The site on the HEPN AbiU2-like domain-containing protein of Sphingobacterium siyangense poses a problem of mixed chemistry. Its largely helical surface interleaves aliphatic and aromatic side chains with charged ones, so a binder has to cover nonpolar patches without stranding the charges beside them. The binder here is a 93-residue minibinder. All structures and effects on binding are computed, and none is measured in an experiment.

Target: MIQMENKGLIEDYLFWMFKVTYEIEMHINAIVALDRVFSKLQRFSQQSADMIFYHNQLALIQSAYLLKSKPKRDEKHSIFTLRGFLYGQGVKINVDPLKKVMNDIDLFYTKNEIDISKIIRKRDGEAHQFKLSHQMKINNENYVSLNRNVELIYIAREILTDIHYILFERDFPNELKYDVNIYDKIYKNGLL

Starting binder: SIFDILESLLEKNDDFSTEEKIKLLSIAYKANRFQRAIKRRGGSGGGDSIEEFFSSIDFDELKSFSPSFLVAVLIILLKFFSFLFSFFRRRRR

Structure prediction before any mutation:
């Protein structure tokens, strides 16, 4: 049985990761919108290229943190650490319906091993390049497409939503849907 | 699920642009989430409305995308409606 104090900690832990999935989606949507506008205008500006670069770096950093399969001691709030965190809070993760979700986490990492590994290695490589200069190697072998990154984030979000519903018998708040839609408003209104 | 079906289709067909793939994934994800929410609640729905789902889709925007994209959107919507029809018929008594 989950203590009342532990319920607050668990929900905050899940909600933090839930928010991160929306922030990543927002960054990827910004990249797509910026790329479309600049492609139509057929113009280049260093500031425009920098905006796309920074959104891509943030999406990469957050994705790598969320998906990391062997986080360091001070690195928390990954999909991989959910099992250990819930167990430490006294949640019965080896009994259905949570046992099925724990198996879904295992399958997620097995099925997507290559792409998750690429995201983590690309984040590690970009951190070194950022310290040395803004000179990037665009042809990095650890590339994962934006749509594939989004797909992984959606799967992660469903895992979090399932766990939250099993434990609290309610959905996450809808307020984060509005934050994701800001790109659609900017795009539809031609403000880029 | 709808999301899993789209995932398979995207892997078998790579004619879509990155923007088209992301938009398809977004639509499929929203449909799948609504479907899962109804299954969990047993059909007593008031939280996520079907109107809210459809209001999130700008059909005028979609006319600028490829015919293959429009077919994929139609497939998603047909699977979504097929689920709704089948689910509520089974749950009537």
């Amino acid at each position: 049985m989950i203590q009342m104090e532990n319920k607050g900690l668990i929900e905050d832990y899940l909600f933090w990761m839930f928010k991160v999935t929306y922030e990543i989606e927002m960054h990827i949507n910004a990249i797509v919108a910026l790329d479309r506008v600049f492609s139509k205008l057929q113009r280049f500006s260093q500031q425009s290229a920098d905006m796309i670069f920074y959104h891509n770096q943030l999406a990469l950093i957050q994705s790598a943190y969320l998906l990391k399969s062997k986080p360091k001691r001070d690195e928390k709030h990954s999909i991989f650490t959910l099992r250990g965190f819930l167990y430490g809070q006294g949640v019965k993760i080896n009994v259905d319906p949570l046992k099925k979700v724990m198996n879904d986490i295992d399958l997620f990492y097995t099925k997507n091993e290559i792409d998750i590994s690429k995201i983590i290695r690309k984040r590690d490589g970009e951190a070194h390049q950022f310290k040395l200069s803004h000179q990037m190697k665009i042809n990095n072998e650890n590339y994962v497409s934006l749509n594939r990154n989004v797909e992984l984030i959606y799967i992660a979000r469903e895992i979090l939503t399932d766990i939250h519903y099993i434990l609290f018998e309610r959905d996450f708040p809808n307020e984060l849907k509005y934050d994701v839609n800001i790109y659609d408003k900017i795009y539809k209104n031609g403000l880029l | 699920s709808i999301f899993d079906i789209l995932e398979s289709l995207l892997e078998k067909n790579d004619d879509f642009s990155t923007e088209e793939k992301i938009k398809l994934l977004s639509i499929a994800y929203k449909a799948n989430r609504f479907q899962r929410a109804i299954k969990r609640r047993g059909g007593s729905g008031g939280g996520d409305s079907i109107e809210e789902f459809f209001s999130s889709i700008d059909f005028d925007e979609l006319k600028s995308f490829s015919p293959s994209f429009l077919v994929a959107v139609l497939i998603i919507l047909l699977k979504f409606f097929s689920f709704l029809f089948s689910f509520f018929r089974r749950r009537r008594r």

The starting design faces the target mainly with helix 2, with some contacts from helix 1. Substitutions always refer to the binder, and each mutant is made from, and compared with, the best design so far.

## I22M

Binder I22, in helix 2, rests against target L146 and N147. When I22M is introduced, predicted binding is weakened. The methionine keeps target N147 and reaches I28 and V150, but leaves L146. A compact, branched side chain may fit here better than a long, flexible one.

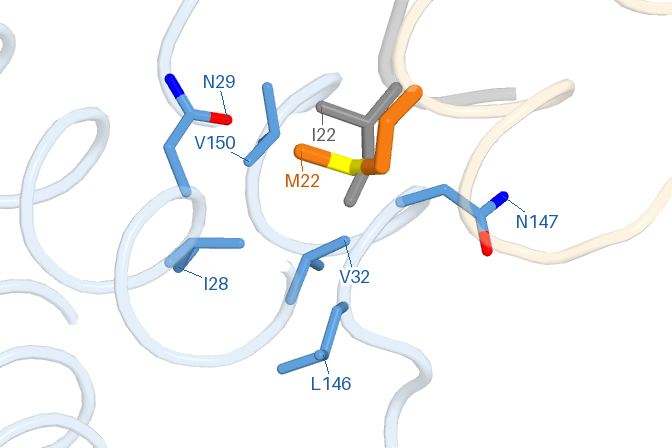
I22M near target I28, L146, N147 and V150, with the old side chain gray, the new one orange and target residues blue. Only one of the repeated predictions is pictured each time, with dashes for its possible hydrogen bonds; only those that persist from model to model count as bonds in the text.

## R36F

Binder R36, further along helix 2, forms a salt bridge with target D162. The R36F mutant is predicted to engage the target far less strongly than the starting design. No reliable pose emerges, so the new contacts are unknown. Phenylalanine cannot pair with a carboxylate, which probably explains the loss.

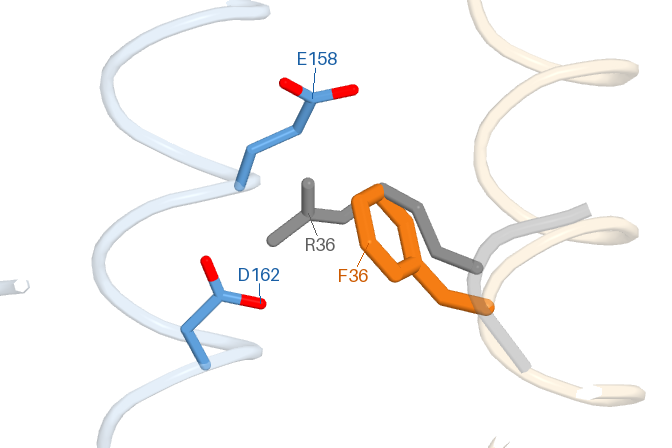
R36F, laid onto the earlier design's pose, beside target E158 and D162.

## Y29H

Binder Y29 lies mid-helix 2, against target Y154, R157 and E158. For modelled binding, Y29H is beneficial, and this mutant becomes the best design so far. Histidine stays against target Y154 and E158 and hydrogen-bonds to R157. Nearby, binder R33 gains a salt bridge with target E158, while binder N32 loses its hydrogen bond to that residue. A smaller, polar ring seems to suit these charged neighbors.

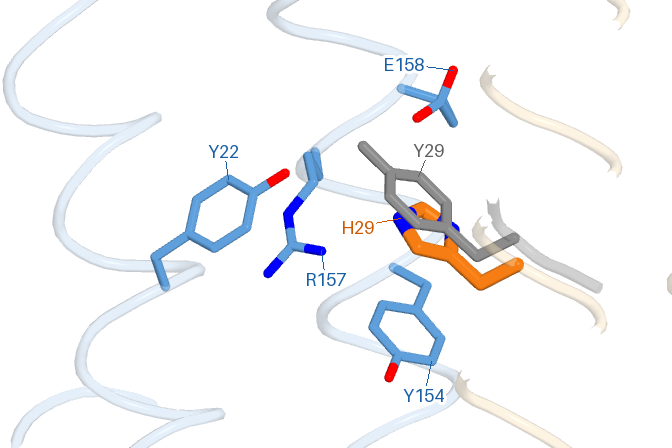
Y29H with target Y154, R157 and E158.

## L25A

Binder L25, one turn before H29, covers target N147, V150 and E151. The model suggests that L25A leaves affinity lower than before. Alanine touches only target Y154, and several contacts shift elsewhere. A methyl group is probably too small to fill the space that leucine occupies.

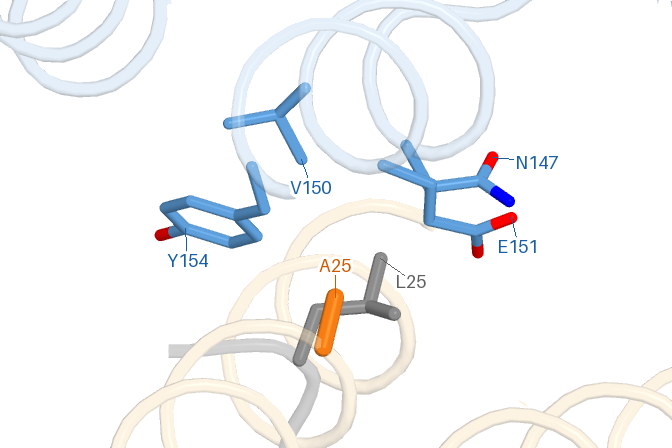
L25A with target N147, V150, E151 and Y154.

## R40F

Binder R40, late in helix 2, forms a salt bridge with target D171 and lies against Y165, with which it also shares a backbone hydrogen bond. Should R40F be made, recognition of the target is expected to deteriorate sharply. Phenylalanine preserves both interactions with target Y165 but cannot make the salt bridge, which points to charge as the missing ingredient.

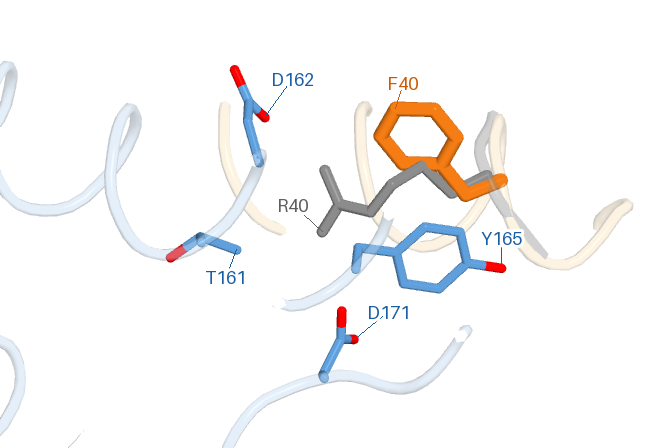
R40F with target D162, Y165 and D171.

## R40I

R40I puts a branched aliphatic side chain in place of the same arginine, the partner of target Y165 and D171. In the model, it appears to impair binding severely. Isoleucine nestles against target D162, Y165 and I166, with neither the salt bridge nor the backbone hydrogen bond. Extra nonpolar contact seems a poor trade for a positive charge among aspartates.

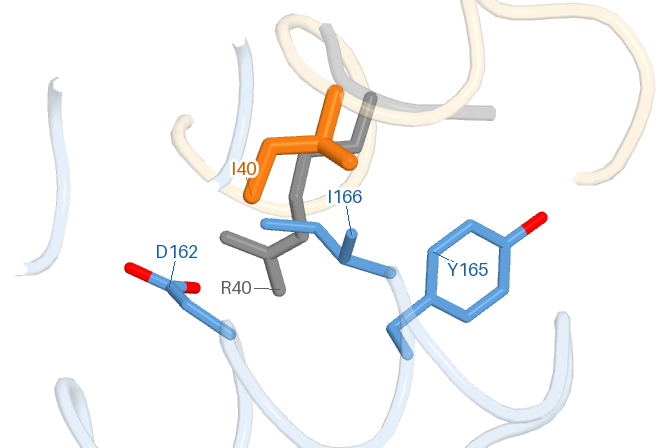
R40I with target D162, Y165 and I166, the old binder laid onto the new pose.

## K23L+L25A

Binder K23, in helix 2, has no lasting contact with the target, whereas L25 covers target N147, V150 and E151. When K23L+L25A is introduced, predicted binding is greatly weakened, and the complex cannot be placed with confidence. The drop exceeds that of L25A alone, so K23L seems to add harm in this pairing, for reasons the contacts do not reveal.

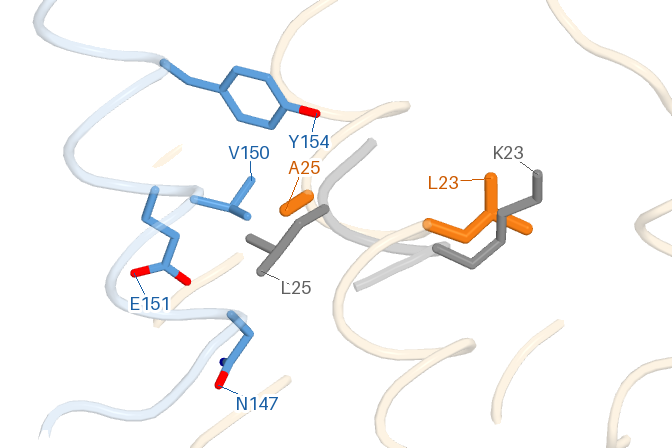
K23L+L25A with target N147, V150, E151 and Y154.

## E19W+F34Y

Both positions are in helix 2. Binder E19 touches target V32 and forms a salt bridge with target R36, while binder F34 touches target N174. The E19W+F34Y mutant is predicted to engage the target about as strongly as the best design so far, and is not kept. Tryptophan lies against target V32 and R36, and tyrosine retains N174. The broad ring may make up for the lost salt bridge, though the two substitutions cannot be judged separately.

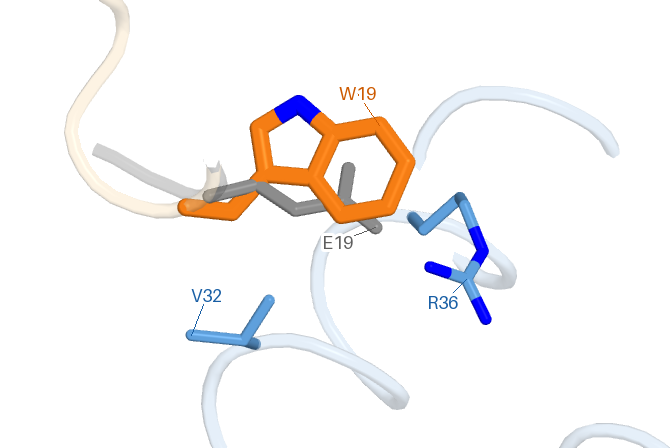
E19W with target V32 and R36.

## S26E

Binder S26, in helix 2, only grazes target E25 and Y154. For computed binding, S26E is strongly detrimental. Glutamate makes just a faint contact with target Y154, and binder R33 loses its salt bridge with target E158. A negative charge so near target E25 is plausibly repelled, so even a marginal position can matter.

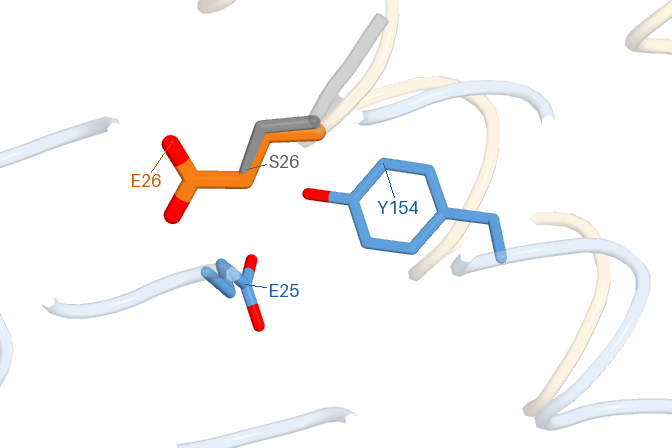
S26E with target E25 and Y154.

## R36W+E52H

Binder R36 now bridges both target E158 and D162. Binder E52, in helix 3, hydrogen-bonds to target N174 and sits near the like charge of E175. The model suggests that R36W+E52H leaves affinity far lower than before, and it finds no dependable pose. The result echoes R36F, making the lost arginine a likely cause, although E52H may contribute.

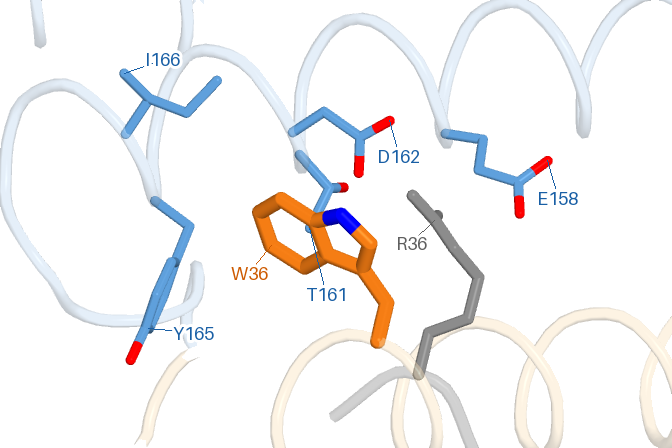
R36W with target E158, D162 and Y165.

## K21E+F34Y

Binder K21, early in helix 2, leans on target N147, and binder F34 on target N174. Should K21E+F34Y be made, recognition is expected to continue essentially unaltered, so neither substitution is kept. Glutamate hydrogen-bonds to target N147, and tyrosine again holds N174. The neutral amide of N147 can presumably accommodate a neighbor of either charge.

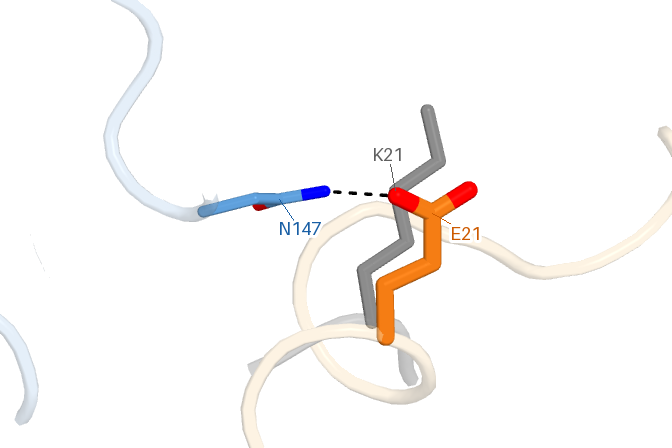
K21E with target N147.

## I22T+L25F

Binder I22 contacts target L146 and N147, and binder L25 contacts target N147, V150 and E151. In the prediction, I22T+L25F appears to impair binding greatly. Threonine touches target V32 and hydrogen-bonds to N147 but gives up L146, while phenylalanine keeps target N147 and E151 but gives up V150. Neither substitution can be blamed alone, but new hydrogen bonds apparently do not replace a close aliphatic fit.

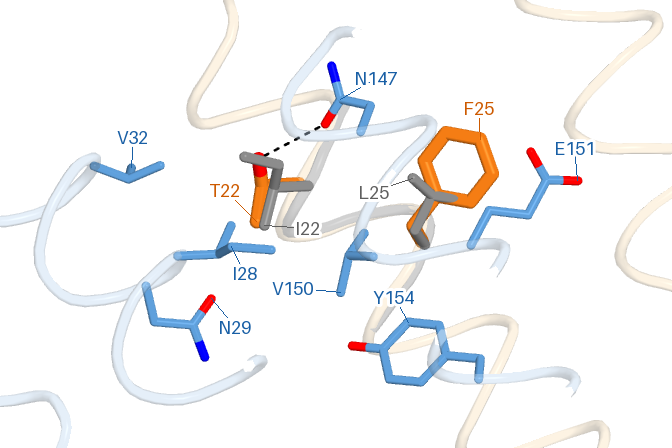
I22T+L25F with target V32, N147, V150 and E151.

## R40M

R40M replaces the binder arginine that contacts target Y165 and D171 with another long, flexible side chain. When it is introduced, modelled binding is much weakened. Methionine settles against target D162, Y165 and I166, as isoleucine does. Aromatic, branched and linear replacements all lose the salt bridge to target D171 and all fare badly, which argues that charge matters more here than shape.

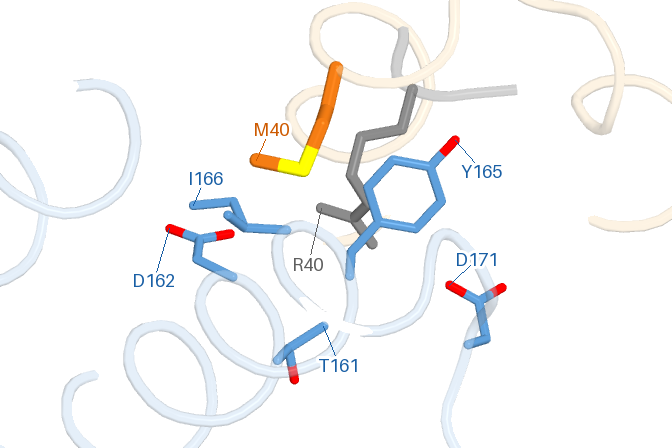
R40M with target D162, Y165, I166 and D171.

## E7R+R33M

Binder E7, in helix 1, sits close to the like charge of target E151. Binder R33, in helix 2, touches target F18, forms a salt bridge with E158, and hydrogen-bonds to T161 and the backbone of P173 and N174. The E7R+R33M mutant is predicted to engage the target more strongly than the best design so far, and takes its place, keeping Y29H.

The new R7 forms a salt bridge with target E151, although it also lies against the positively charged target R148. Binder M33 retains only target T161, and binder F3 gains contact with target Y154, I155 and E158. Turning a repulsion into an ion pair is an appealing explanation, but neither substitution is tested alone.

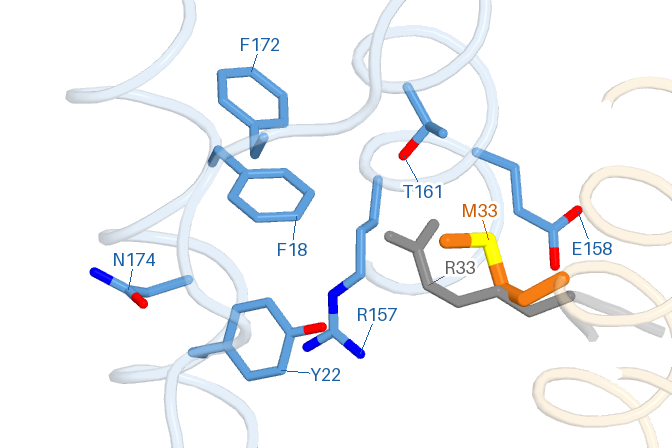
R33M with target F18, E158, T161 and N174.

## F3H+L10I

In helix 1, binder F3 spreads over target E151, Y154, I155 and E158, while binder L10 just brushes target N147. For predicted binding, F3H+L10I is roughly neutral, and it is not adopted. Histidine touches target I155 and hydrogen-bonds to E158, and isoleucine remains as peripheral as leucine. The new polar bond may offset the reduced packing.

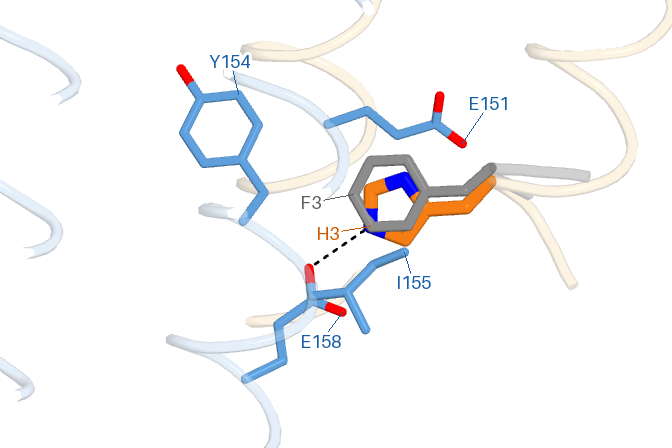
F3H with target E151, Y154, I155 and E158.

## T18D+A37K

Binder T18, early in helix 2, touches target L146, while A37, later in that helix, has no regular partner. The model suggests that T18D+A37K leaves affinity about where it was, and the pair is not carried forward. Aspartate loses target L146, and lysine scarcely reaches target D171. Either both positions matter little or small effects cancel.

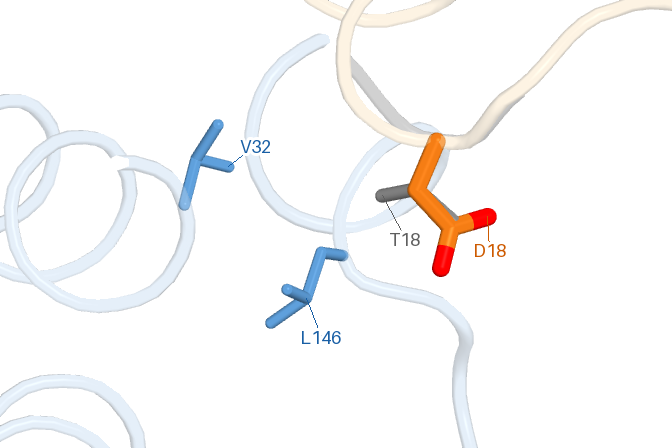
T18D with target V32 and L146.

## S26N

Binder S26 has only a glancing contact with target Y154 in the best design so far. Should S26N be made, computed recognition continues much as before, and serine stays. Asparagine lies against target Y154 and hydrogen-bonds to it, without evident gain. Its tolerance supports the idea that S26E suffers from charge, though glutamate is also longer and was tested on an earlier design.

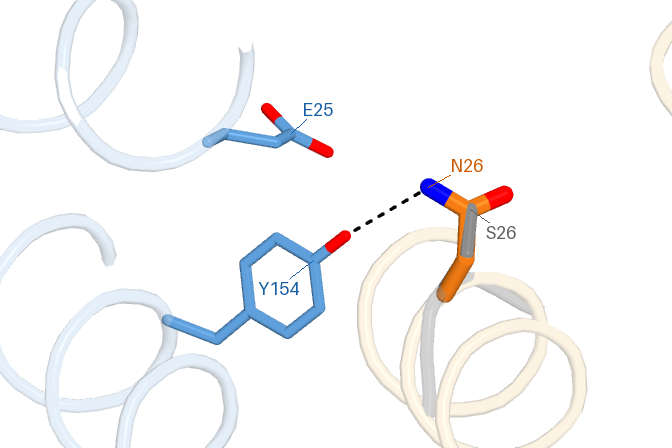
S26N with target E25 and Y154.

## F3H

Here F3H is made by itself, replacing the binder ring that covers target E151, Y154, I155 and E158. It appears to have little effect on predicted binding and is not kept. Histidine again touches target I155 and hydrogen-bonds to E158, suggesting that a polar ring can stand in for a nonpolar one. By comparison, L10I probably adds little to the earlier double mutant.

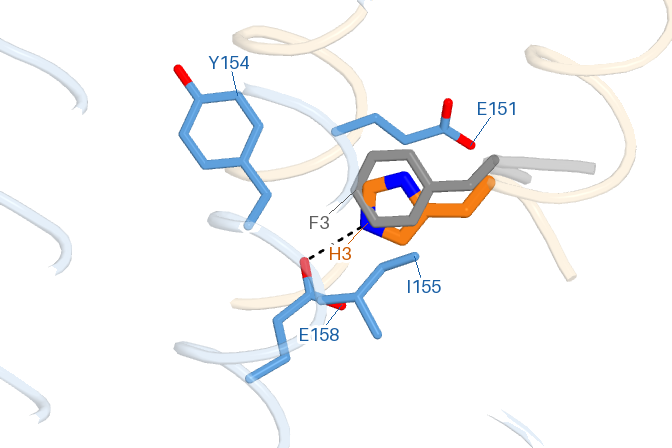
F3H on its own, with target E151, Y154, I155 and E158.

## The resulting design

The best design overall carries E7R+Y29H+R33M. Its interface is modelled with confidence, and it is predicted to bind far better than the starting design.

Final binder: SIFDILRSLLEKNDDFSTEEKIKLLSIAHKANMFQRAIKRRGGSGGGDSIEEFFSSIDFDELKSFSPSFLVAVLIILLKFFSFLFSFFRRRRR

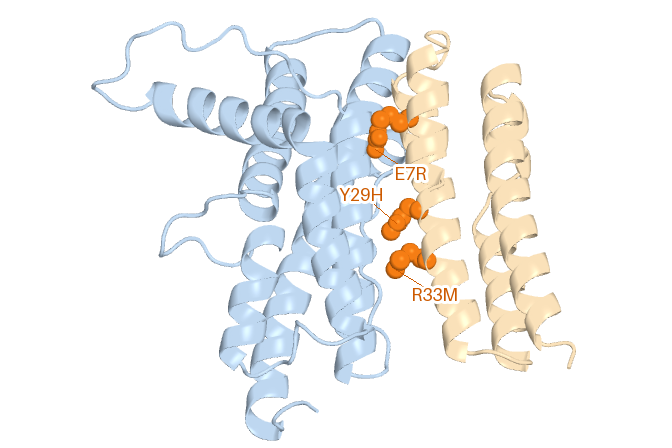
The whole final complex, with the target pale blue, the binder pale orange and the side chains that differ from the start as orange spheres.

## What the target wants

The predictions favor a helix that matches the changing chemistry along the site. At one end, binder R36 pairs with target E158 and D162, and binder R40 with target D162 and D171. Both positions call for a long, positively charged side chain. At the other end, the branched aliphatic I22 and L25 of the binder cover target L146, N147 and V150. Between them, histidine is preferred to tyrosine at binder position 29, where it hydrogen-bonds to target R157 and E158. Arginine at binder position 7, opposite target E151, is favored together with methionine at 33.

Binder position 3 accepts phenylalanine or histidine, and 26 accepts serine or asparagine. Binder positions 10, 18, 19, 21, 34 and 37 tolerate the substitutions tried, though only pairs were tested. The changes to avoid, by these predictions, are nonpolar replacements for the binder's arginines at 36 and 40, glutamate at 26, and reshaping of the aliphatic pair at 22 and 25.